# Antibody variants against a DUF86 domain-containing protein from Advenella

The surface this antibody Fv covers on its target, a DUF86 domain-containing protein from Advenella, is mostly helical, with a few loop residues. It carries many acidic side chains, some basic ones and several nonpolar groups.

Target sequence: MNPNRQPLQHYLAQILEAIKRLQTHTGNISEINFLSNIPAQDSSLHELANIAQSCRALCQFYELYAKANPQIPFQAMARFDQLPDGEKNPEILDLEAMDLWEIIKVDLPRFQQQVTQAQTVLKQKKS

Starting antibody: VH: EVQLVESGAEVKKPGSSVKVSCKASGYISGNRKIHWVRQAPGQGLEWMGGIYFFFDRAYYAQKFQGRVTITADESTSTAYMELSSLRSEDTAVYYCARFPKPKGVDGGVWGQGTTVTVSS VL: QSALTQPASVSGSLGQSVTISCTGTSSNIGGSNAVSWYQQHPGKAPNLMIYENIRASGVSNRFSGSKSGNTASLTISGLQAEDEADYYCSSRADIVIWVFGGGTKLTVL

Co-folded model of the target and the binder:
């Protein structure tokens, strides 16, 4: 048993909060500006890593839930998690600025919608 | 060095389908997205769609929505483009490509092209 | 019609300069989307020449790109016979949707 395990709803909420913070950082930045803006890219990578950590924990502690919802890309998002103590996940090391921009503007909004729907379904199951 | 190698030329009948492959040679993690562009004889370049390997998500030009399917196999670094309900106007050279990125302007790599001929 | 508009042909003499235009809309070129320029010789795949104002590796400094409003421009100075080719501009129409111009045939006289 892992004493740091949280309820499933906690990880869904953390994912949504990290997506919202990331969108606040990039909401008024143009594509060209973002592609040359290292601080914005670094802030976005930080939040992507936070999303990935929550997705990894969700997949570890709630494996059956993740497998029952394969349309929600928890495993794909978990690939952005950085390894501890300076080791870098190869997926993040090779992530170029344009890839990050596409993730932020296309993939994250779709993921956000999916996670919001998942929260709604979980609340409806409580009587 | 990055190369994109496409499958060989195809001759097809109207109404059939064609599936073109595009393999990224060498070890390159930057091949997460492959675009497909066609060029009919004497005509210009026309973007058809693309796929992002990481999420297996394909995006299509409106003109081709419903007739084109773009897929990928991340384990073999190979993308596929399938065009259905072929017509004579689909006769073209079909290219796969990586488009340029700010840090890697060298990343504008194109396959050699696959000639697809649609004739009865 | 979000197509990028290029002249069908341009010509210039050896050693001269030419400029090829690419006009879009506020939803692509005018929306700060990056513009790319490709050179294509007969029977060959296109080659990237310019991304915005940055030359691809190995491309001569005779090639330069610029953008103002809804129009991008490729300028080729010191024309050489090898520059005779078709030239295409490309831009994003959306984050994951791309468009090409109709192409410009450059003739070196």
């Amino acid at each position: 048993m892992n004493p740091n395990r949280q309820p499933l709803q906690h990880y869904l909420a953390q994912i949504l909060e990290a997506i919202k913070r990331l969108q606040t950082h990039t909401g008024n930045i143009s594509e060209i500006n973002f592609l040359s803006n290292i601080p914005a890219q670094d802030s976005s990578l930080h939040e992507l890593a936070n999303i990935a950590q929550s997705c990894r924990a969700l997949c570890q502690f709630y494996e059956l839930y993740a497998k029952a919802n394969p349309q929600i890309p928890f495993q794909a998002m978990a690939r952005f998690d950085q390894l501890p103590d300076g080791e870098k996940n190869p997926e993040i090391l090779d992530l170029e600025a344009m890839d990050l921009w596409e993730i932020i503007k296309v993939d994250l909004p779709r993921f956000q919608q999916q996670v919001t729907q998942a929260q709604t379904v979980l609340k409806q199951k409580k009587s | 060095e990055v190369q994109l190698v496409e499958s060989g030329a195809e001759v097809k009948k109207p109404g059939s389908s064609v599936k073109v492959s595009c393999k990224a040679s060498g070890y390159i993690s930057g091949n997460r997205k492959i675009h497909w562009v066609r060029q009919a004889p004497g005509q210009g370049l026309e973007w058809m769609g693309g796929i992002y390997f990481f999420f297996d998500r394909a995006y299509y030009a409106q003109k081709f929505q419903g007739r084109v399917t773009i897929t990928a196999d991340e384990s073999t670094s190979t993308a596929y483009m399938e065009l259905s309900s072929l017509r004579s106007e689909d006769t073209a050279v079909y290219y796969c490509a990586r488009f340029p990125k700010p840090k890697g302007v060298d990343g504008g790599v194109w396959g050699q092209g696959t000639t697809v001929t649609v004739s009865s | 019609q979000s197509a990028l508009t290029q002249p069908a042909s341009v010509s210039g003499s050896l050693g001269q300069s030419v400029t090829i235009s690419c006009t879009g809309t506020s939803s692509n070129i005018g929306g700060s989307n990056a513009v790319s320029w490709y050179q294509q010789h007969p029977g060959k795949a296109p080659n990237l020449m310019i991304y915005e104002n940055i030359r691809a590796s190995g491309v001569s400094n005779r090639f330069s790109g610029s953008k103002s409003g809804n129009t991008a421009s490729l300028t080729i100075s010191g024309l050489q016979a090898e520059d005779e080719a078709d030239y295409y501009c490309s831009s994003r129409a959306d984050i994951v949707i791309w468009v090409f111009g109709g192409g410009t045939k450059l003739t070196v006289l």

All structures and binding effects described here are computed, not measured. HC and LC mark the antibody's heavy and light chains, each numbered sequentially, and residues without a chain label belong to the target. Each mutant is compared with the parent sequence, meaning the best design so far.

1. HC glycine 104, in CDR-H3 and without a steady target contact, changes to aspartate. This leaves the predicted hold on the target tighter, and the change is kept. The backbones of HC Asp104 and HC Lys103 now hydrogen-bond to Glu96, and HC Tyr27 bonds to Asp94. Since the new bonds to Glu96 use the main chain, the benefit may come from settling the loop rather than from the added charge.

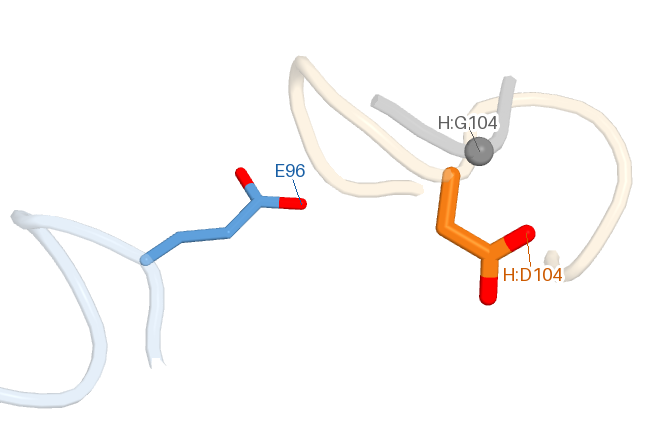
HC glycine 104 (gray) to aspartate (orange) beside target Glu96 (blue), with the old binder laid onto the new pose. In every panel, a dashed line is a polar contact in that particular model; the text counts only contacts that most of the models share.

2. HC lysine 33, in CDR-H1 and salt-bridged to Asp99 and Glu102, changes to asparagine. The mutant is predicted to be the weaker binder, so lysine stays. Asparagine only grazes Glu102, the pose shifts, and contacts elsewhere with Glu91, Asp94 and Glu102 disappear. A long, positive side chain probably anchors the antibody at this acidic pair.

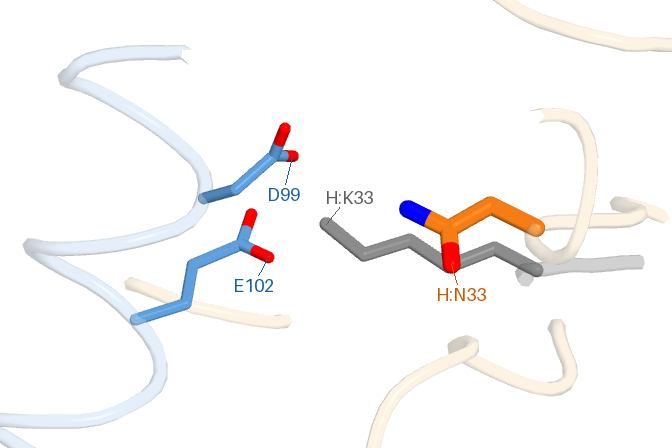
HC lysine 33 to asparagine, with target Asp99 and Glu102.

3. HC glycine 30 changes to isoleucine in CDR-H1, and LC asparagine 33 to lysine in CDR-L1. The glycine has no lasting contact, and the asparagine just brushes Glu31. The mutant wins on predicted affinity, and both changes carry forward. HC Ile30 packs against Glu91, which HC Phe54 releases, while LC Lys33 forms a salt bridge with Glu31. Either added packing or charge pairing could be responsible.

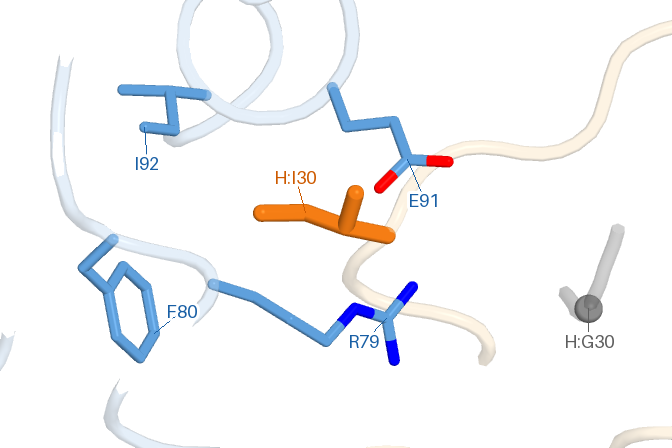
HC glycine 30 to isoleucine, with target Arg79, Phe80, Glu91 and Ile92, the old binder overlaid on the new pose.

4. LC arginine 92, in CDR-L3, changes to lysine. The arginine pairs with Glu31 and rests against Met98. The modelled interface is likely worse than that of the parent sequence, and the change is dropped. Lysine gives up both contacts and pairs with Glu102 instead, suggesting that positive charge alone is not enough here.

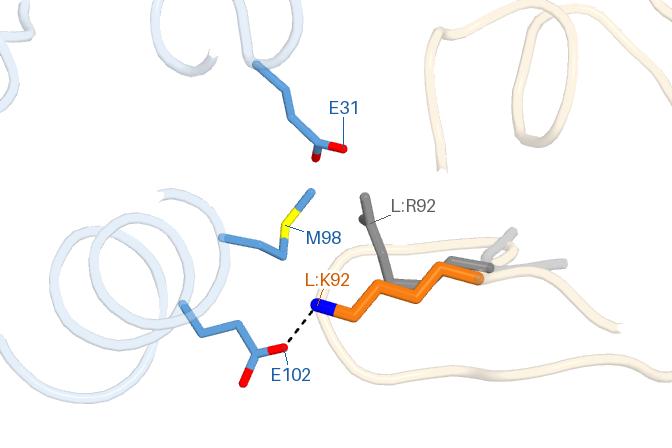
LC arginine 92 to lysine, with target Glu31, Met98 and Glu102.

5. LC lysine 33, salt-bridged to Glu31, changes to glutamine. Predicted binding deteriorates, so lysine remains. Glutamine still reaches Glu31, but as a neutral hydrogen-bond partner. Charge therefore seems useful at this position, which supports a role for the lysine in mutant 3.

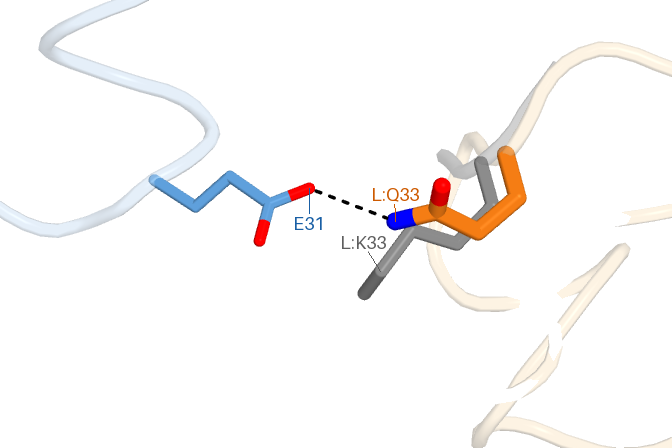
LC lysine 33 to glutamine, with target Glu31.

6. LC arginine 92, the partner of Glu31 and Met98, changes to tyrosine. Computed affinity is compromised, and the parent sequence stands. Tyrosine lies against both residues and hydrogen-bonds to Glu31, but these contacts apparently cannot replace the salt bridge.

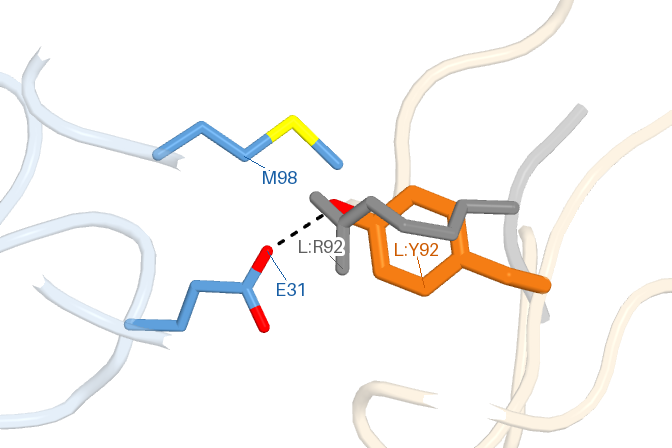
LC arginine 92 to tyrosine, with target Glu31 and Met98.

7. HC proline 102, in CDR-H3 and in faint contact with Glu96, changes to asparagine. The predicted hold stays about as it was, and proline is retained. The new residue's backbone bonds to Glu96, and the LC gains contacts with Glu96, Met98 and Asp99. However, HC Lys103 loses Glu96 and HC Phe55 loses Ile103, so gains and losses may cancel.

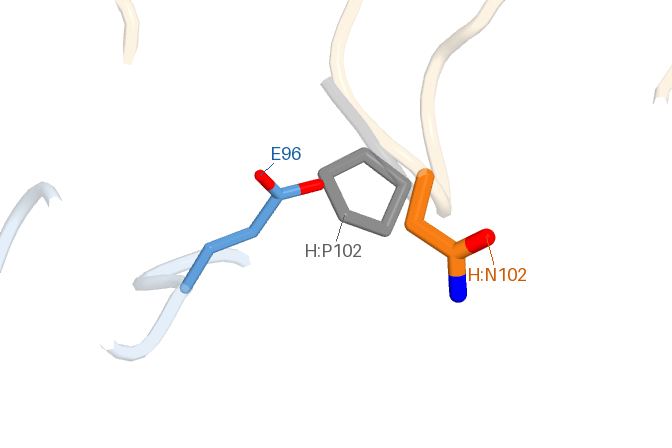
HC proline 102 to asparagine, with target Glu96, the old binder overlaid on the new pose.

8. HC phenylalanine 54, in CDR-H2 and seated against Ala76, Arg79 and Phe80, changes to leucine. The mutant is expected to be the stronger binder and becomes the parent sequence. Leucine touches the same residues, while HC Lys101 gains a salt bridge to Asp94. The smaller nonpolar side chain may let the antibody sit more comfortably, though the local contacts do not explain the gain.

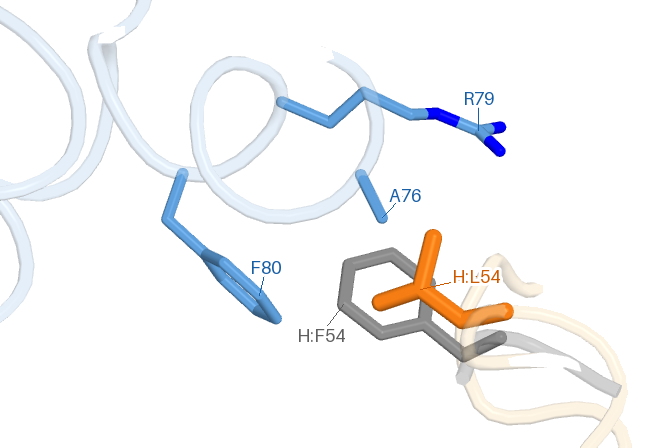
HC phenylalanine 54 to leucine, with target Ala76, Arg79 and Phe80.

9. HC tyrosine 27 changes to phenylalanine in CDR-H1, and HC arginine 57 to lysine in CDR-H2. The tyrosine now has no steady contact, whereas the arginine forms salt bridges with Glu102 and Asp107 and lies along Val106 and Arg110. The mutant loses on predicted affinity, and neither change is kept. HC Phe27 finds no partner, and HC Lys57 retains only the like-charged Arg110. HC Tyr59 picks up Val106 and Asp107, but HC Lys33 loses Asp99. The missing salt bridges are a plausible cause, although this mutant cannot separate the two changes.

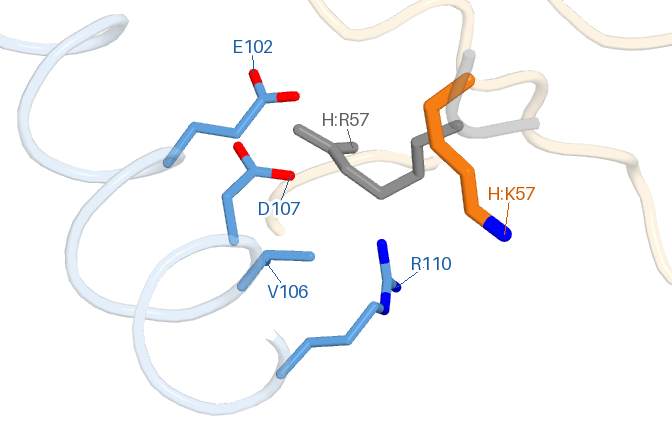
HC arginine 57 to lysine, with target Glu102, Val106, Asp107 and Arg110.

10. HC leucine 54 changes to valine, and LC arginine 92 to glutamine. The leucine contacts Ala76, Arg79 and Phe80, and the arginine contacts Glu31 and Met98. The computed interface is likely worse, so both changes are discarded. Valine reaches only Phe80, and glutamine merely skims Met98, though LC Ile95 gains Trp101 and Val106. Reduced packing, the lost salt bridge or both could account for the decline.

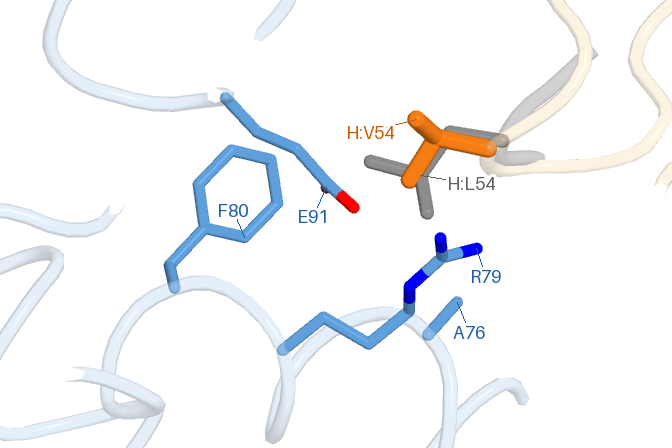
HC leucine 54 to valine, with target Ala76, Arg79, Phe80 and Glu91.

11. HC isoleucine 28, in CDR-H1 and scarcely reaching Glu91, changes to glutamate. Predicted binding persists essentially unchanged, and isoleucine stays. Glutamate makes no stable contact, while HC Arg57 stops packing against Arg110 and HC Lys101 loses its bridge to Asp94. The position is probably too peripheral to matter much.

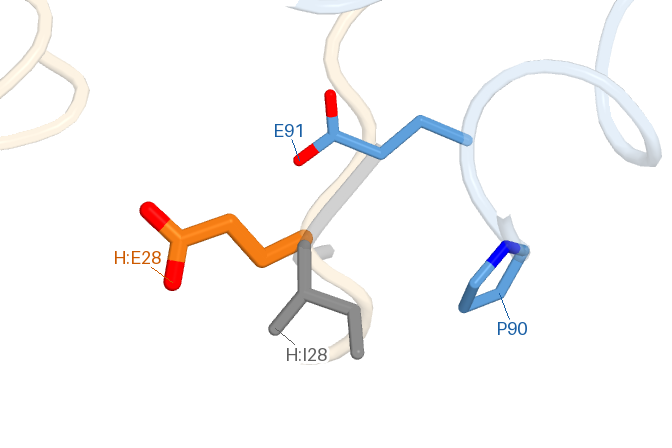
HC isoleucine 28 to glutamate, with target Pro90 and Glu91.

12. HC arginine 57, which bridges Glu102 and Asp107 and leans on Val106 and Arg110, changes to lysine on its own. Predicted affinity is severely compromised, and arginine is retained. Lysine touches only Arg110. Elsewhere, HC Lys33 loses Asp99, HC Leu54 loses Arg79 and HC Phe55 loses Phe80, although HC Tyr59 and LC Ile95 gain Val106. Arginine's broad guanidinium group probably spans the two acids in a way that lysine's single amine cannot, steadying its neighbours too.

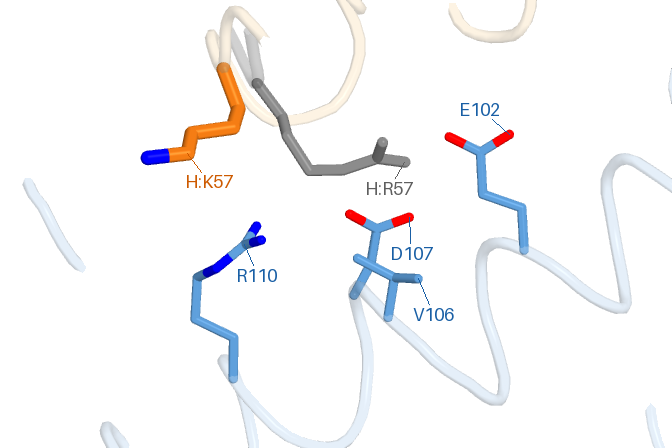
HC arginine 57 to lysine as a single change, with target Glu102, Val106, Asp107 and Arg110.

13. LC arginine 92, still touching Glu31 and Met98, changes to lysine again, now with HC Leu54 present. This leaves the modelled hold looser, and the change is set aside. Lysine keeps Met98 this time but again misses Glu31. Every replacement tried here lacks that salt bridge, making its loss the likeliest shared explanation.

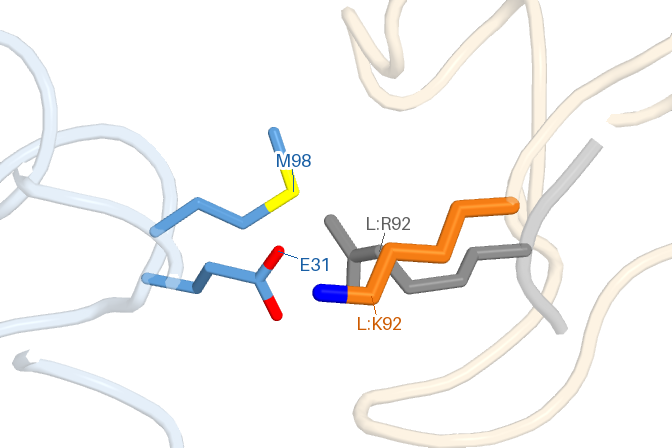
LC arginine 92 to lysine, with target Glu31 and Met98.

14. HC isoleucine 28 changes to threonine, and HC proline 102 to serine. The old residues lightly touch Glu91 and Glu96, respectively. The mutant is predicted to be about as good a binder as the parent sequence, which stays in place. Threonine remains marginal, while serine bonds to Glu96 through both backbone and side chain. Packing is gained at Asp99 but lost at Ile103 and Arg110. The new hydrogen bonds may do little more than replace bonds to water.

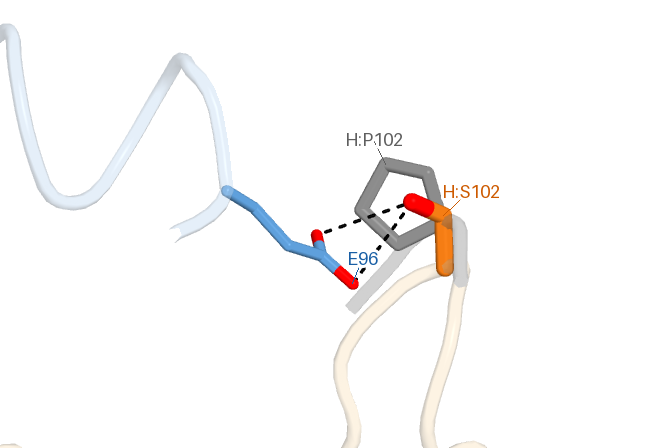
HC proline 102 to serine, with target Glu96.

15. LC glycine 31, in CDR-L1 and just within reach of Ile32, changes to serine. The mutant roughly ties on computed affinity and is not adopted. Serine's contact with Ile32 is equally slight, so its hydroxyl seems to add nothing useful.

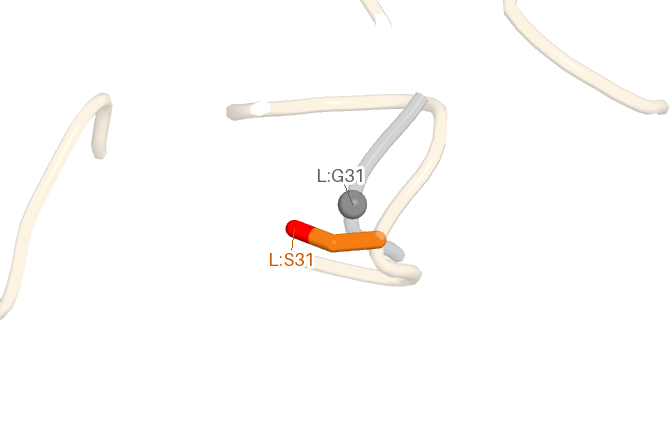
LC glycine 31 to serine, with no target residue close enough to draw.

16. HC phenylalanine 55, in CDR-H2, changes to methionine. The ring contacts Pro73, Ala76, Met77, Phe80, Ile103 and Asp107. The modelled interface is likely on a par with that of the parent sequence, so phenylalanine remains. Methionine keeps only Pro73, Met77 and Asp107, and HC Arg57 no longer sits close to Arg110. Relief of that repulsion might offset the reduced packing, but the contacts do not settle the matter.

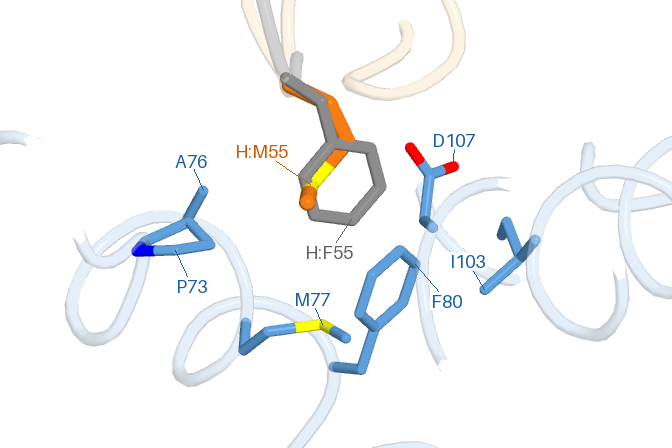
HC phenylalanine 55 to methionine, with target Pro73, Ala76, Met77, Phe80, Ile103 and Asp107.

The best design overall is mutant 8, which combines HC glycine 30 to isoleucine, HC phenylalanine 54 to leucine, HC glycine 104 to aspartate and LC asparagine 33 to lysine. It is predicted to bind far better than the starting antibody, and its interface is modelled with confidence.

Final antibody: VH: EVQLVESGAEVKKPGSSVKVSCKASGYISINRKIHWVRQAPGQGLEWMGGIYFLFDRAYYAQKFQGRVTITADESTSTAYMELSSLRSEDTAVYYCARFPKPKDVDGGVWGQGTTVTVSS VL: QSALTQPASVSGSLGQSVTISCTGTSSNIGGSKAVSWYQQHPGKAPNLMIYENIRASGVSNRFSGSKSGNTASLTISGLQAEDEADYYCSSRADIVIWVFGGGTKLTVL

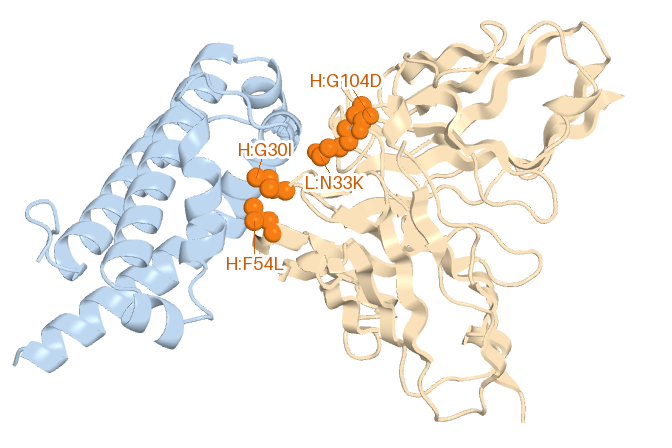
The whole final complex, with the target pale blue, the antibody pale orange and the side chains that differ from the start as orange spheres.

Against this target, the predictions favor positive side chains that reach particular acids. These are arginine at HC 57 for Glu102 and Asp107, lysine at HC 33 for Asp99 and Glu102, and both arginine at LC 92 and lysine at LC 33 for Glu31.

Around Phe80 they favor nonpolar side chains: leucine over phenylalanine at HC 54, and either phenylalanine or methionine at HC 55. HC Ile30 joins this patch, although its contribution is never isolated. Near Glu96, aspartate is preferred to glycine at HC 104 despite lying close to Asp94, possibly because it shapes the loop. HC 28, HC 102 and LC 31 tolerate the changes tried without benefiting.

The changes to avoid, by these predictions, are neutral replacements at HC 33, LC 33 or LC 92, and lysine in place of arginine at LC 92 or, above all, at HC 57.